The target is the ATP-dependent RNA helicase HrpB C-terminal domain-containing protein from Terriglobia, possibly just one domain of it, and the binder is a nanobody.

Target: MTPGRRSQRGSGFPEIAPERLRLPGGRQVRVHYERDQPPWIASRLQDFFGMRETPAVARGAVPLVVRLLAPNQRPMQMTSDLAGFWQRLYPQVRKELARRYPKHVWPERP

Starting nanobody: QVQLQESGGGLVQAGGSLRLSCAASGNTFDLNFIGWYRQAPGKEREFVAAIDYGGNTQYADSVKGRFTISRDNAKNTVYLQMNSLKPEDTAVYYCASPLLGYWGQGTQVTVSS

Co-folded model of the target and the binder:
């Protein structure tokens, strides 16, 4: 052991403030903790298929803002109410994505 | 259907300020997310800032600290306050809800040195 090497090894308080989250398809994404914003994650919309509820940190007390990206990584949407996004917006979003990306699979029930 | 209309563009000297507006009309259900995007001549369109219905915001790194996005949900209007403008901010600015396919026609911002 080197005494000067006992600094945090990229893990703060994993059960309270994790550095990463695993999305339903297995991809891990970084959780961003910024002073002036709620914590947030970002990935392509399809990486969130299978996630019904907004992910949270601090044992459920602090919901994340989910930033949804286009396939080309451009920011296109964000929400702290992922269940509401699936229920109210995704049906129209699905039609638009199917039009623009006809060879991708856009499930009715993600 | 939704229509988005930008206004507030113009010519301004470096260091100056402008406030852009994006007025939405039509079915307001589709307005949970509004973003500003810009395109300079010969460059790809790039993200500037966005705001959702709940007031969460996102900014491109190049504008953080200089631009502020806000919304007035009663008026279905989103604003972009642009301070400390630089010649590099010169572009056509579009407001959009891209996942729903709605884009404005754009407003020109020109920053002279």
């Amino acid at each position: 052991m080197t005494p000067g090497r006992r600094s945090q090894r990229g893990s703060g308080f994993p059960e309270i403030a994790p550095e990463r989250l695993r999305l339903p398809g297995g991809r891990q994404v970084r959780v961003h903790y910024e002073r002036d914003q709620p914590p947030w994650i970002a990935s392509r919309l399809q990486d969130f298929f299978g996630m019904r509820e907004t992910p949270a940190v601090a044992r459920g007390a602090v919901p994340l803002v989910v930033r949804l990206l286009a396939p080309n990584q451009r920011p296109m949407q964000m929400t702290s109410d992922l269940a509401g996004f699936w229920q109210r917006l995704y049906p129209q979003v699905r039609k638009e994505l199917a039009r623009r990306y006809p060879k991708h699979v856009w499930p009715e029930r993600p | 259907q939704v229509q988005l209309q930008e206004s507030g563009g113009g010519l301004v000297q470096a260091g100056g300020s402008l406030r852009l507006s994006c007025a939405a009309s039509g079915n307001t259900f589709d307005l949970n997310f509004i973003g500003w995007y810009r395109q300079a001549p010969g460059k790809e369109r790039e993200f500037v800032a966005a705001i959702d219905y709940g007031g969460n915001t996102q900014y491109a790194d190049s504008v953080k600290g200089r631009f502020t996005i806000s919304r007035d949900n009663a008026k279905n209007t989103v604003y972009l306050q642009m301070n400390s403008l630089k010649p590099e901010d010169t572009a056509v600015y579009y407001c959009a809800s891209p996942l729903l396919g709605y884009w404005g026609q754009g407003t020109q911002v020109t920053v002279s040195s």

Numbering runs sequentially along each chain, without an antibody scheme. The nanobody sits across a target strand and a nearby helix. Its Phe33, in CDR1, covers the strand's Met76, Gln77 and Met78, while its Phe29 rests on the helix's Leu89. CDR3 reaches both elements, CDR2 touches Met78, and the framework meets the target's Arg74 and Pro75. Every structure and binding outcome here comes from computation, not from experiment.

## Step 1: Positions 57 and 101

What happens if the binder's threonine 57 goes to valine and glycine 101 to arginine?

Prediction: Computed binding goes down sharply. The backbone of Thr57 hydrogen-bonds to target Gln37, and Gly101 grazes target Glu96. The variant cannot be placed reliably, so contacts offer no explanation.

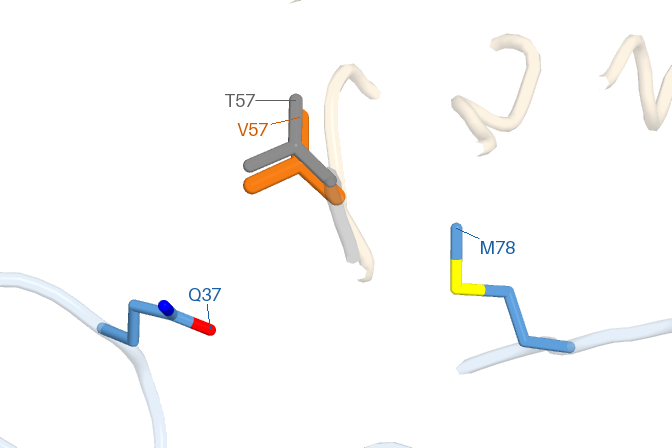
Threonine 57 to valine near target Gln37 and Met78, with the old side chain gray, the new one orange and target residues blue. The close-ups each come from a single predicted structure, whose polar contacts are dashed; some don't hold up in repeat predictions, and the text doesn't count them.

## Step 2: Positions 29 and 58

What about phenylalanine 29 to leucine with glutamine 58 to asparagine?

Prediction: Predicted affinity decreases. The original residues lie against target Leu89 and against target Arg67 and Pro75, respectively. Both replacements are smaller, but their fit remains uncertain.

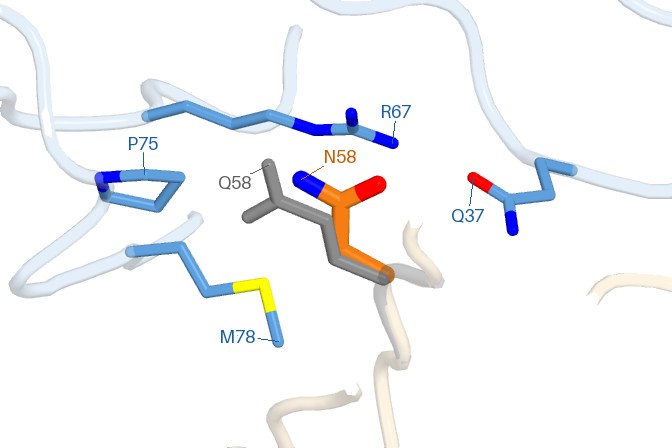
Glutamine 58 to asparagine, overlaid on the earlier pose, near target Arg67 and Pro75.

## Step 3: Positions 52 and 100

How does aspartate 52 to valine fare alongside leucine 100 to isoleucine?

Prediction: The pair is far inferior by the score. Asp52 touches target Met78, and Leu100 meets the helix at Gln92 and Val93. Both replacements branch close to the backbone, but no dependable model shows whether that matters.

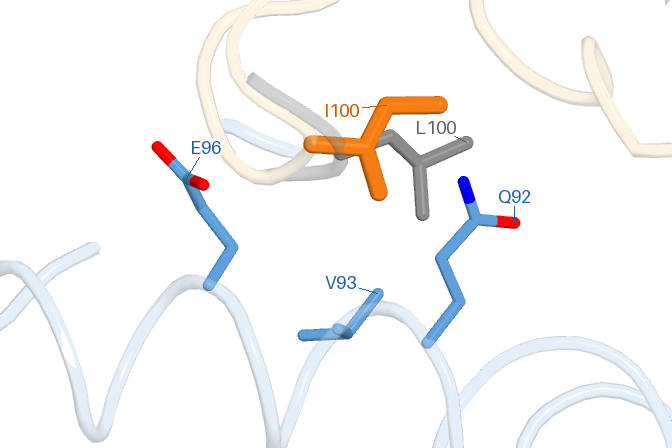
Leucine 100 to isoleucine beside target Gln92, Val93 and Glu96.

## Step 4: Positions 98 and 99

What follows from proline 98 to leucine and leucine 99 to phenylalanine?

Prediction: These edits are predicted to destabilize the complex greatly. Both original CDR3 residues touch target Met76, with Leu99 also reaching Gln77, Val93 and Leu97. Added bulk might crowd this junction, though the new arrangement is unresolved.

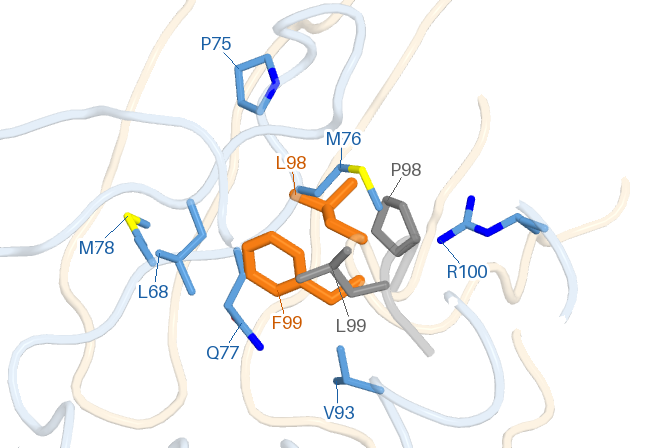
Proline 98 to leucine and leucine 99 to phenylalanine, overlaid on the earlier pose, near target Met76, Gln77 and Val93.

## Step 5: Positions 33 and 52

Suppose phenylalanine 33 goes to tryptophan and aspartate 52 to glycine?

Prediction: Computed binding goes down a long way. Both original residues lean on target Met78. One grows and the other loses its side chain, and no convincing complex emerges.

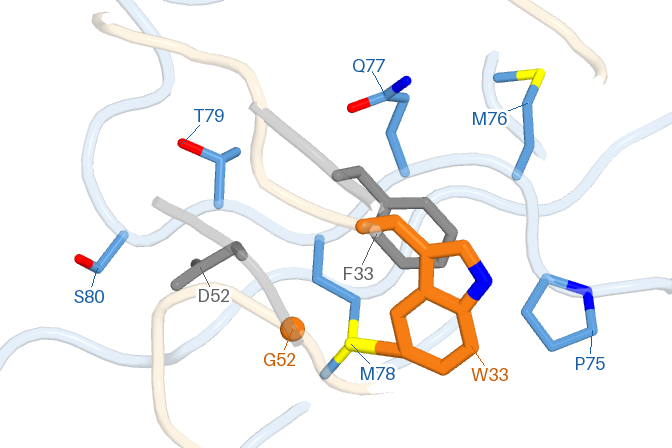
Phenylalanine 33 to tryptophan and aspartate 52 to glycine by target Met76, Gln77 and Met78.

## Step 6: Positions 30 and 99

And aspartate 30 to glutamate with leucine 99 to tyrosine?

Prediction: Predicted affinity is essentially unchanged. Glu30 brushes target Arg88 and Leu89, where Asp30 has no lasting partner. Tyr99 keeps target Met76 and Leu97, exchanges Gln77 and Val93 for Ala70 and Arg100, and hydrogen-bonds to that arginine. Elsewhere, binder Asn32 gains a hydrogen bond and Tyr37 loses one. Gains and losses may cancel, and the starting sequence remains the working design.

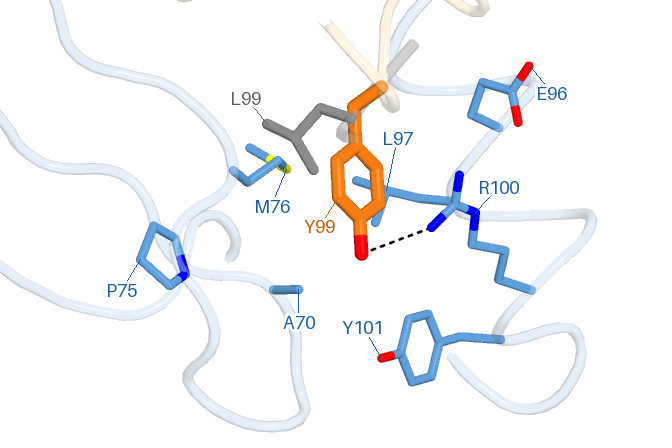
Leucine 99 to tyrosine among target Ala70, Met76, Leu97 and Arg100.

## Step 7: Positions 98 and 101

What comes of proline 98 to serine and glycine 101 to arginine?

Prediction: Computed binding goes up substantially. Ser98 trades proline's contact with target Met76 for a hydrogen bond to Gln77, and Arg101 forms a salt bridge with target Glu96. Binder Phe29 spreads onto the helix's Gln92 and Val93, and binder Lys64 pairs with target Glu34, although Leu100 and Tyr102 let go of Gln92.

The new polar pairings plausibly help, but neither edit can claim the gain alone: Arg101 also appears in step 1. Both enter the working design.

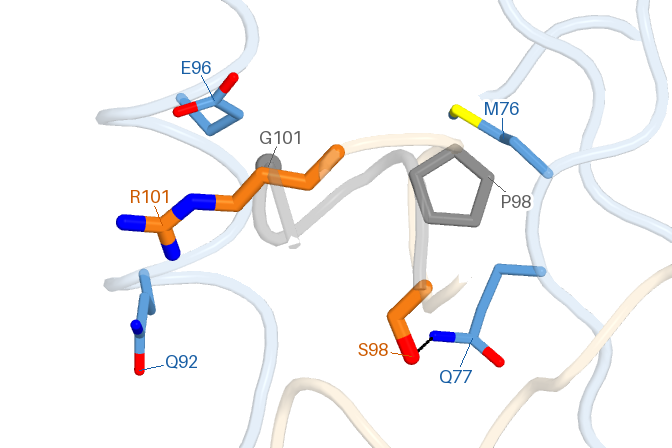
Proline 98 to serine and glycine 101 to arginine near target Gln77 and Glu96.

## Step 8: Positions 33 and 58

How about phenylalanine 33 to tryptophan with glutamine 58 to threonine?

Prediction: Predicted affinity decreases steeply. The nanobody docks differently. Trp33 holds target Met78 and Thr79 but abandons Met76 and Gln77, while Thr58 leaves target Arg67 and Met78 for Pro38. The larger ring may not suit the original seat.

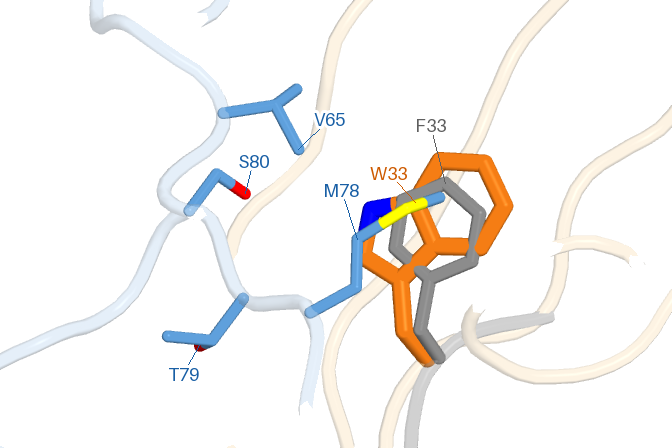
Phenylalanine 33 to tryptophan, with the old binder overlaid on the new pose, near target Met78 and Thr79.

## Step 9: Positions 52 and 100

What if aspartate 52 and leucine 100 both go to tyrosine?

Prediction: By the score, this variant is much inferior. Asp52 lies on target Met78, and Leu100 now lies on target Arg74 and Met76. Two rings demand more room, but the model is too uncertain to locate any clash.

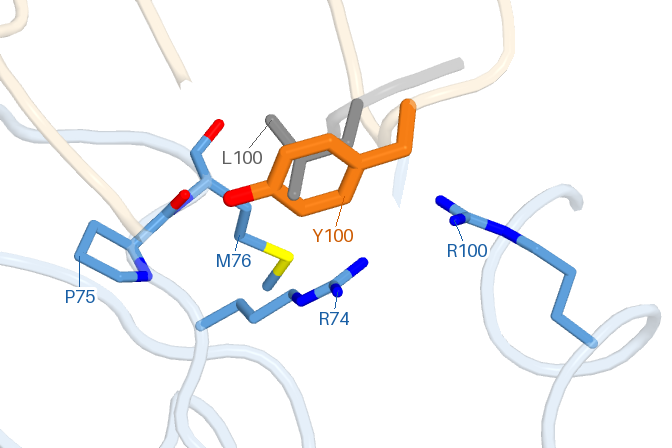
Leucine 100 to tyrosine, overlaid on the earlier pose, near target Arg74 and Met76.

## Step 10: Positions 57 and 99

Where do threonine 57 to glutamine and leucine 99 to isoleucine lead?

Prediction: Computed binding goes down heavily, and the nanobody shifts. Gln57 loses threonine's hydrogen bond to target Gln37. Leu99 touches target Met76, Val93 and Glu96 and uses its backbone to hydrogen-bond with Met76 and Arg100; Ile99 merely touches Met76. Isoleucine's earlier branch may disturb that fit.

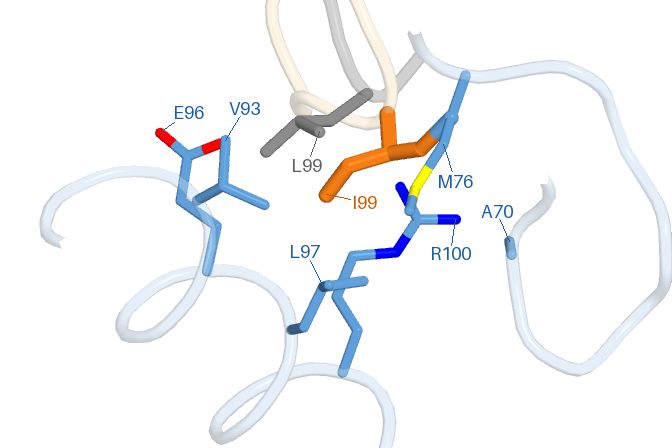
Leucine 99 to isoleucine among target Met76, Val93, Glu96 and Arg100.

## Step 11: Positions 98 and 99

What about serine 98 to threonine and leucine 99 to valine?

Prediction: Together they are predicted to destabilize the complex severely. No trustworthy placement remains. Branching beside the backbone could upset Ser98's bond to target Gln77 or Leu99's backbone pairing with target Met76.

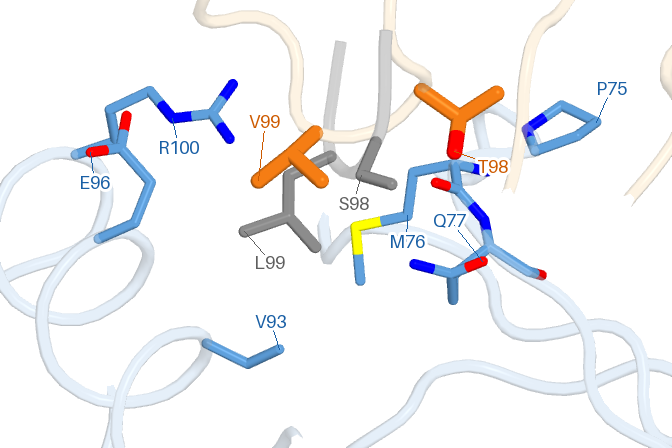
Serine 98 to threonine and leucine 99 to valine, overlaid on the earlier pose, near target Met76 and Gln77.

## Step 12: Positions 33 and 98

How do phenylalanine 33 to glutamate and serine 98 to valine fare?

Prediction: Predicted affinity decreases greatly. Glutamate puts charge where a ring covers the target's two methionines, and valine has no hydroxyl for target Gln77. Either could hurt, but the binding geometry is undetermined.

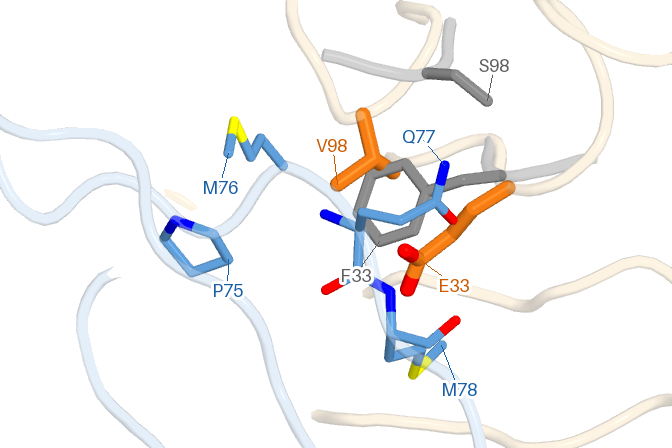
Phenylalanine 33 to glutamate and serine 98 to valine, overlaid on the earlier pose, near target Met76, Gln77 and Met78.

## Step 13: Positions 29 and 33

Suppose phenylalanine 29 goes to leucine and phenylalanine 33 to tyrosine?

Prediction: The result is inferior by the score. Leu29 keeps target Leu89, Gln92 and Val93 and adds a backbone hydrogen bond to Gln77. Tyr33 stays on target Met78 but exchanges Met76 and Gln77 for Val65 and Thr79. This drift resembles tryptophan's and may be the cost.

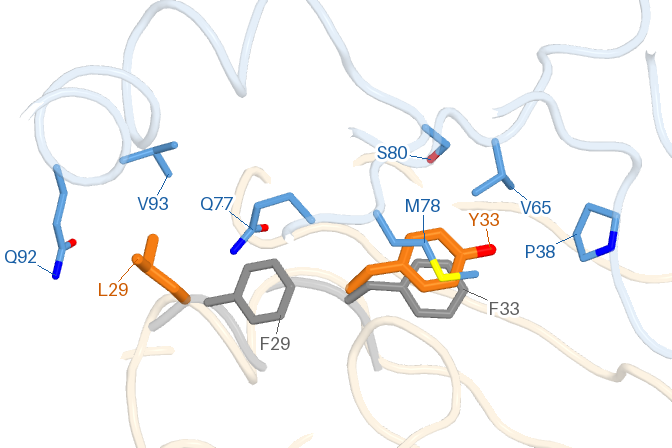
Phenylalanine 29 to leucine and phenylalanine 33 to tyrosine, with the old binder overlaid on the new pose, near target Met78 and Val93.

## Step 14: Positions 29 and 101

What follows from phenylalanine 29 to proline and arginine 101 to asparagine?

Prediction: Computed binding goes down drastically, with no credible docking. Proline lacks the ring's reach over the target helix, and neutral asparagine cannot form a salt bridge with target Glu96, so both changes are suspect.

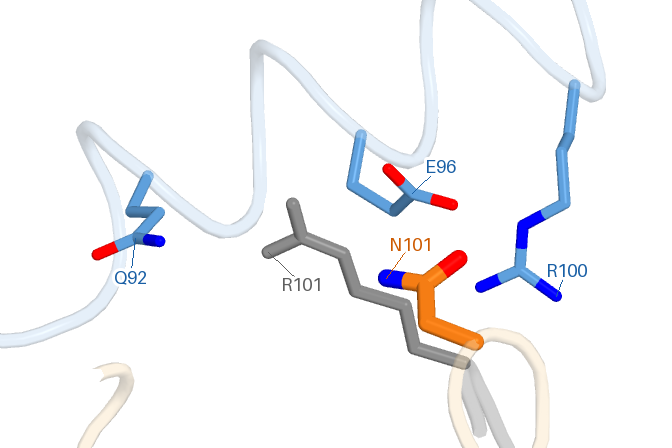
Arginine 101 to asparagine, overlaid on the earlier pose, near target Glu96.

## Step 15: Positions 29 and 98

And phenylalanine 29 to asparagine with serine 98 to threonine?

Prediction: A large decrease in predicted affinity follows. Neither new residue keeps a stable contact, so this pair's hold on the target helix and Gln77 is gone. Small, polar asparagine is probably a poor match for target Leu89 and Val93.

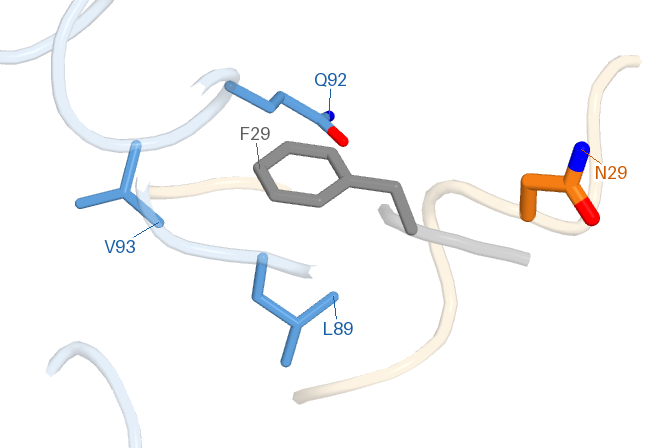
Phenylalanine 29 to asparagine near target Leu89, Gln92 and Val93.

## Step 16: Positions 57 and 58

What happens with threonine 57 to valine and glutamine 58 to asparagine?

Prediction: The pair is predicted to stabilize the complex. Val57 gives up target Gln37 and hydrogen-bonds through its backbone to target Arg67. Asn58 leaves target Met78 but stays against Arg67, adding a hydrogen bond that its shorter amide may be better placed to make.

Both edits join the working design. Each appears in an earlier losing pair, which suggests that partners and background matter.

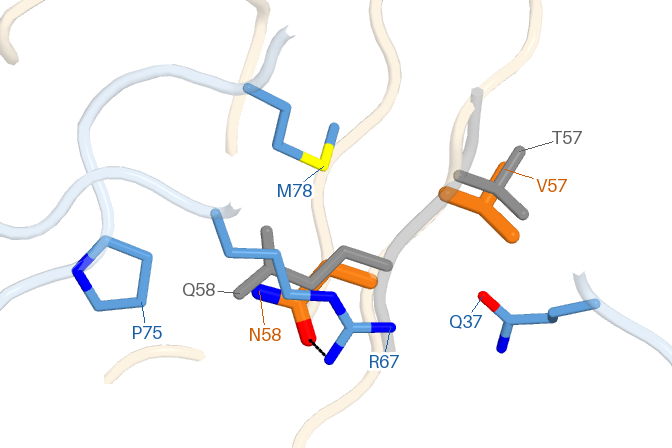
Threonine 57 to valine and glutamine 58 to asparagine near target Gln37 and Arg67.

## Step 17: Positions 29 and 100

What if phenylalanine 29 and leucine 100 both go to glycine?

Prediction: Computed binding goes down markedly, and the nanobody finds no settled position. Stripping the side chains that cover the target helix and target Arg74 and Met76 probably sacrifices packing and loosens both loops.

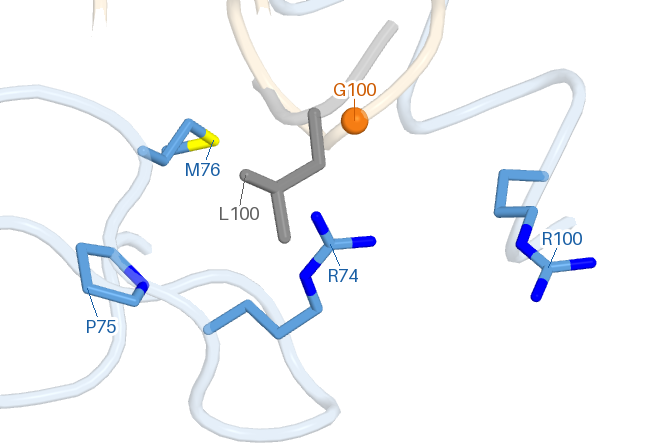
Leucine 100 to glycine near target Arg74 and Met76.

## Step 18: Positions 56 and 99

How about asparagine 56 to isoleucine with leucine 99 to phenylalanine?

Prediction: Predicted affinity decreases. Ile56 keeps target Val65 and Met78 and adds Pro38, but loses the hydrogen bond to Ser80. Phe99 preserves its backbone bonds and reaches target Gln77 and Phe85, while both it and binder Arg101 stop packing against Glu96. The added nonpolar contact apparently fails to repay these losses.

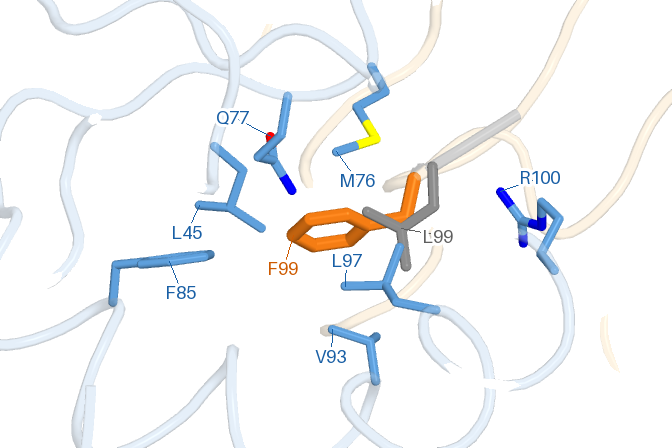
Leucine 99 to phenylalanine among target Met76, Gln77, Phe85 and Val93.

## Step 19: Positions 100 and 101

What comes of leucine 100 to phenylalanine and arginine 101 to lysine?

Prediction: This variant is far inferior by the score. Phe100 retains target Arg74 and Met76 and gains a backbone hydrogen bond to target Arg100. Lys101 only skims target Glu96, and the salt bridge disappears, hinting that positive charge alone is insufficient.

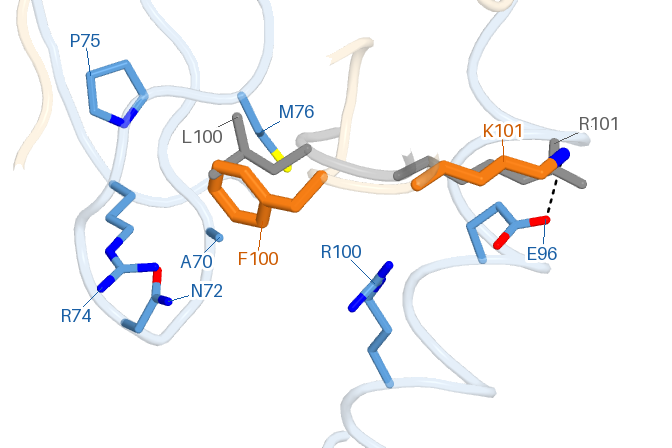
Leucine 100 to phenylalanine and arginine 101 to lysine near target Arg74, Met76 and Glu96.

## What the target wants

The best design comes from step 16 and carries Val57, Asn58, Ser98 and Arg101. It is far superior to the start by the score, with a confidently modelled interface.

Final nanobody: QVQLQESGGGLVQAGGSLRLSCAASGNTFDLNFIGWYRQAPGKEREFVAAIDYGGNVNYADSVKGRFTISRDNAKNTVYLQMNSLKPEDTAVYYCASSLLRYWGQGTQVTVSS

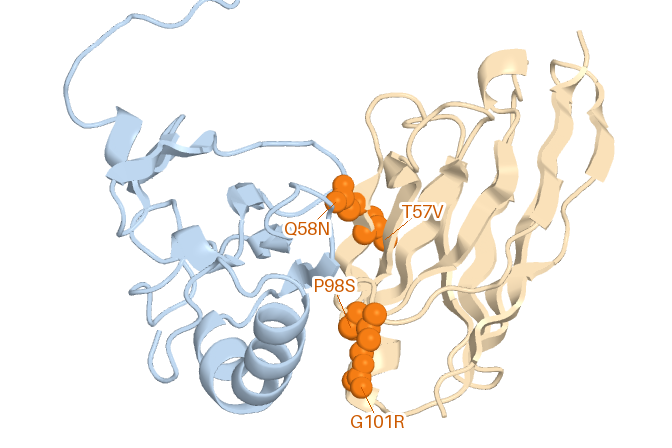
The final complex, with the target pale blue, the binder pale orange and side chains that differ from the start as orange spheres.

The predictions favor a nonpolar center: binder Phe33 over the strand from Met76 to Met78, Phe29 on the helix at Leu89 and Val93, Leu99 between strand and helix, and Leu100 against target Arg74 and Met76. Around it, they favor well-placed polar partners: a small hydroxyl at 98 for target Gln77, arginine at 101 for Glu96, Asn56 for Ser80, and Asn58 with the backbone of Val57 for Arg67.

They disfavor variants with small or polar residues at 29, larger or charged ones at 33, branching next to the backbone at 98 or 99, and replacements for Asp52, Leu100 or Arg101. Because every edit comes paired with another, these preferences for single positions remain inferences.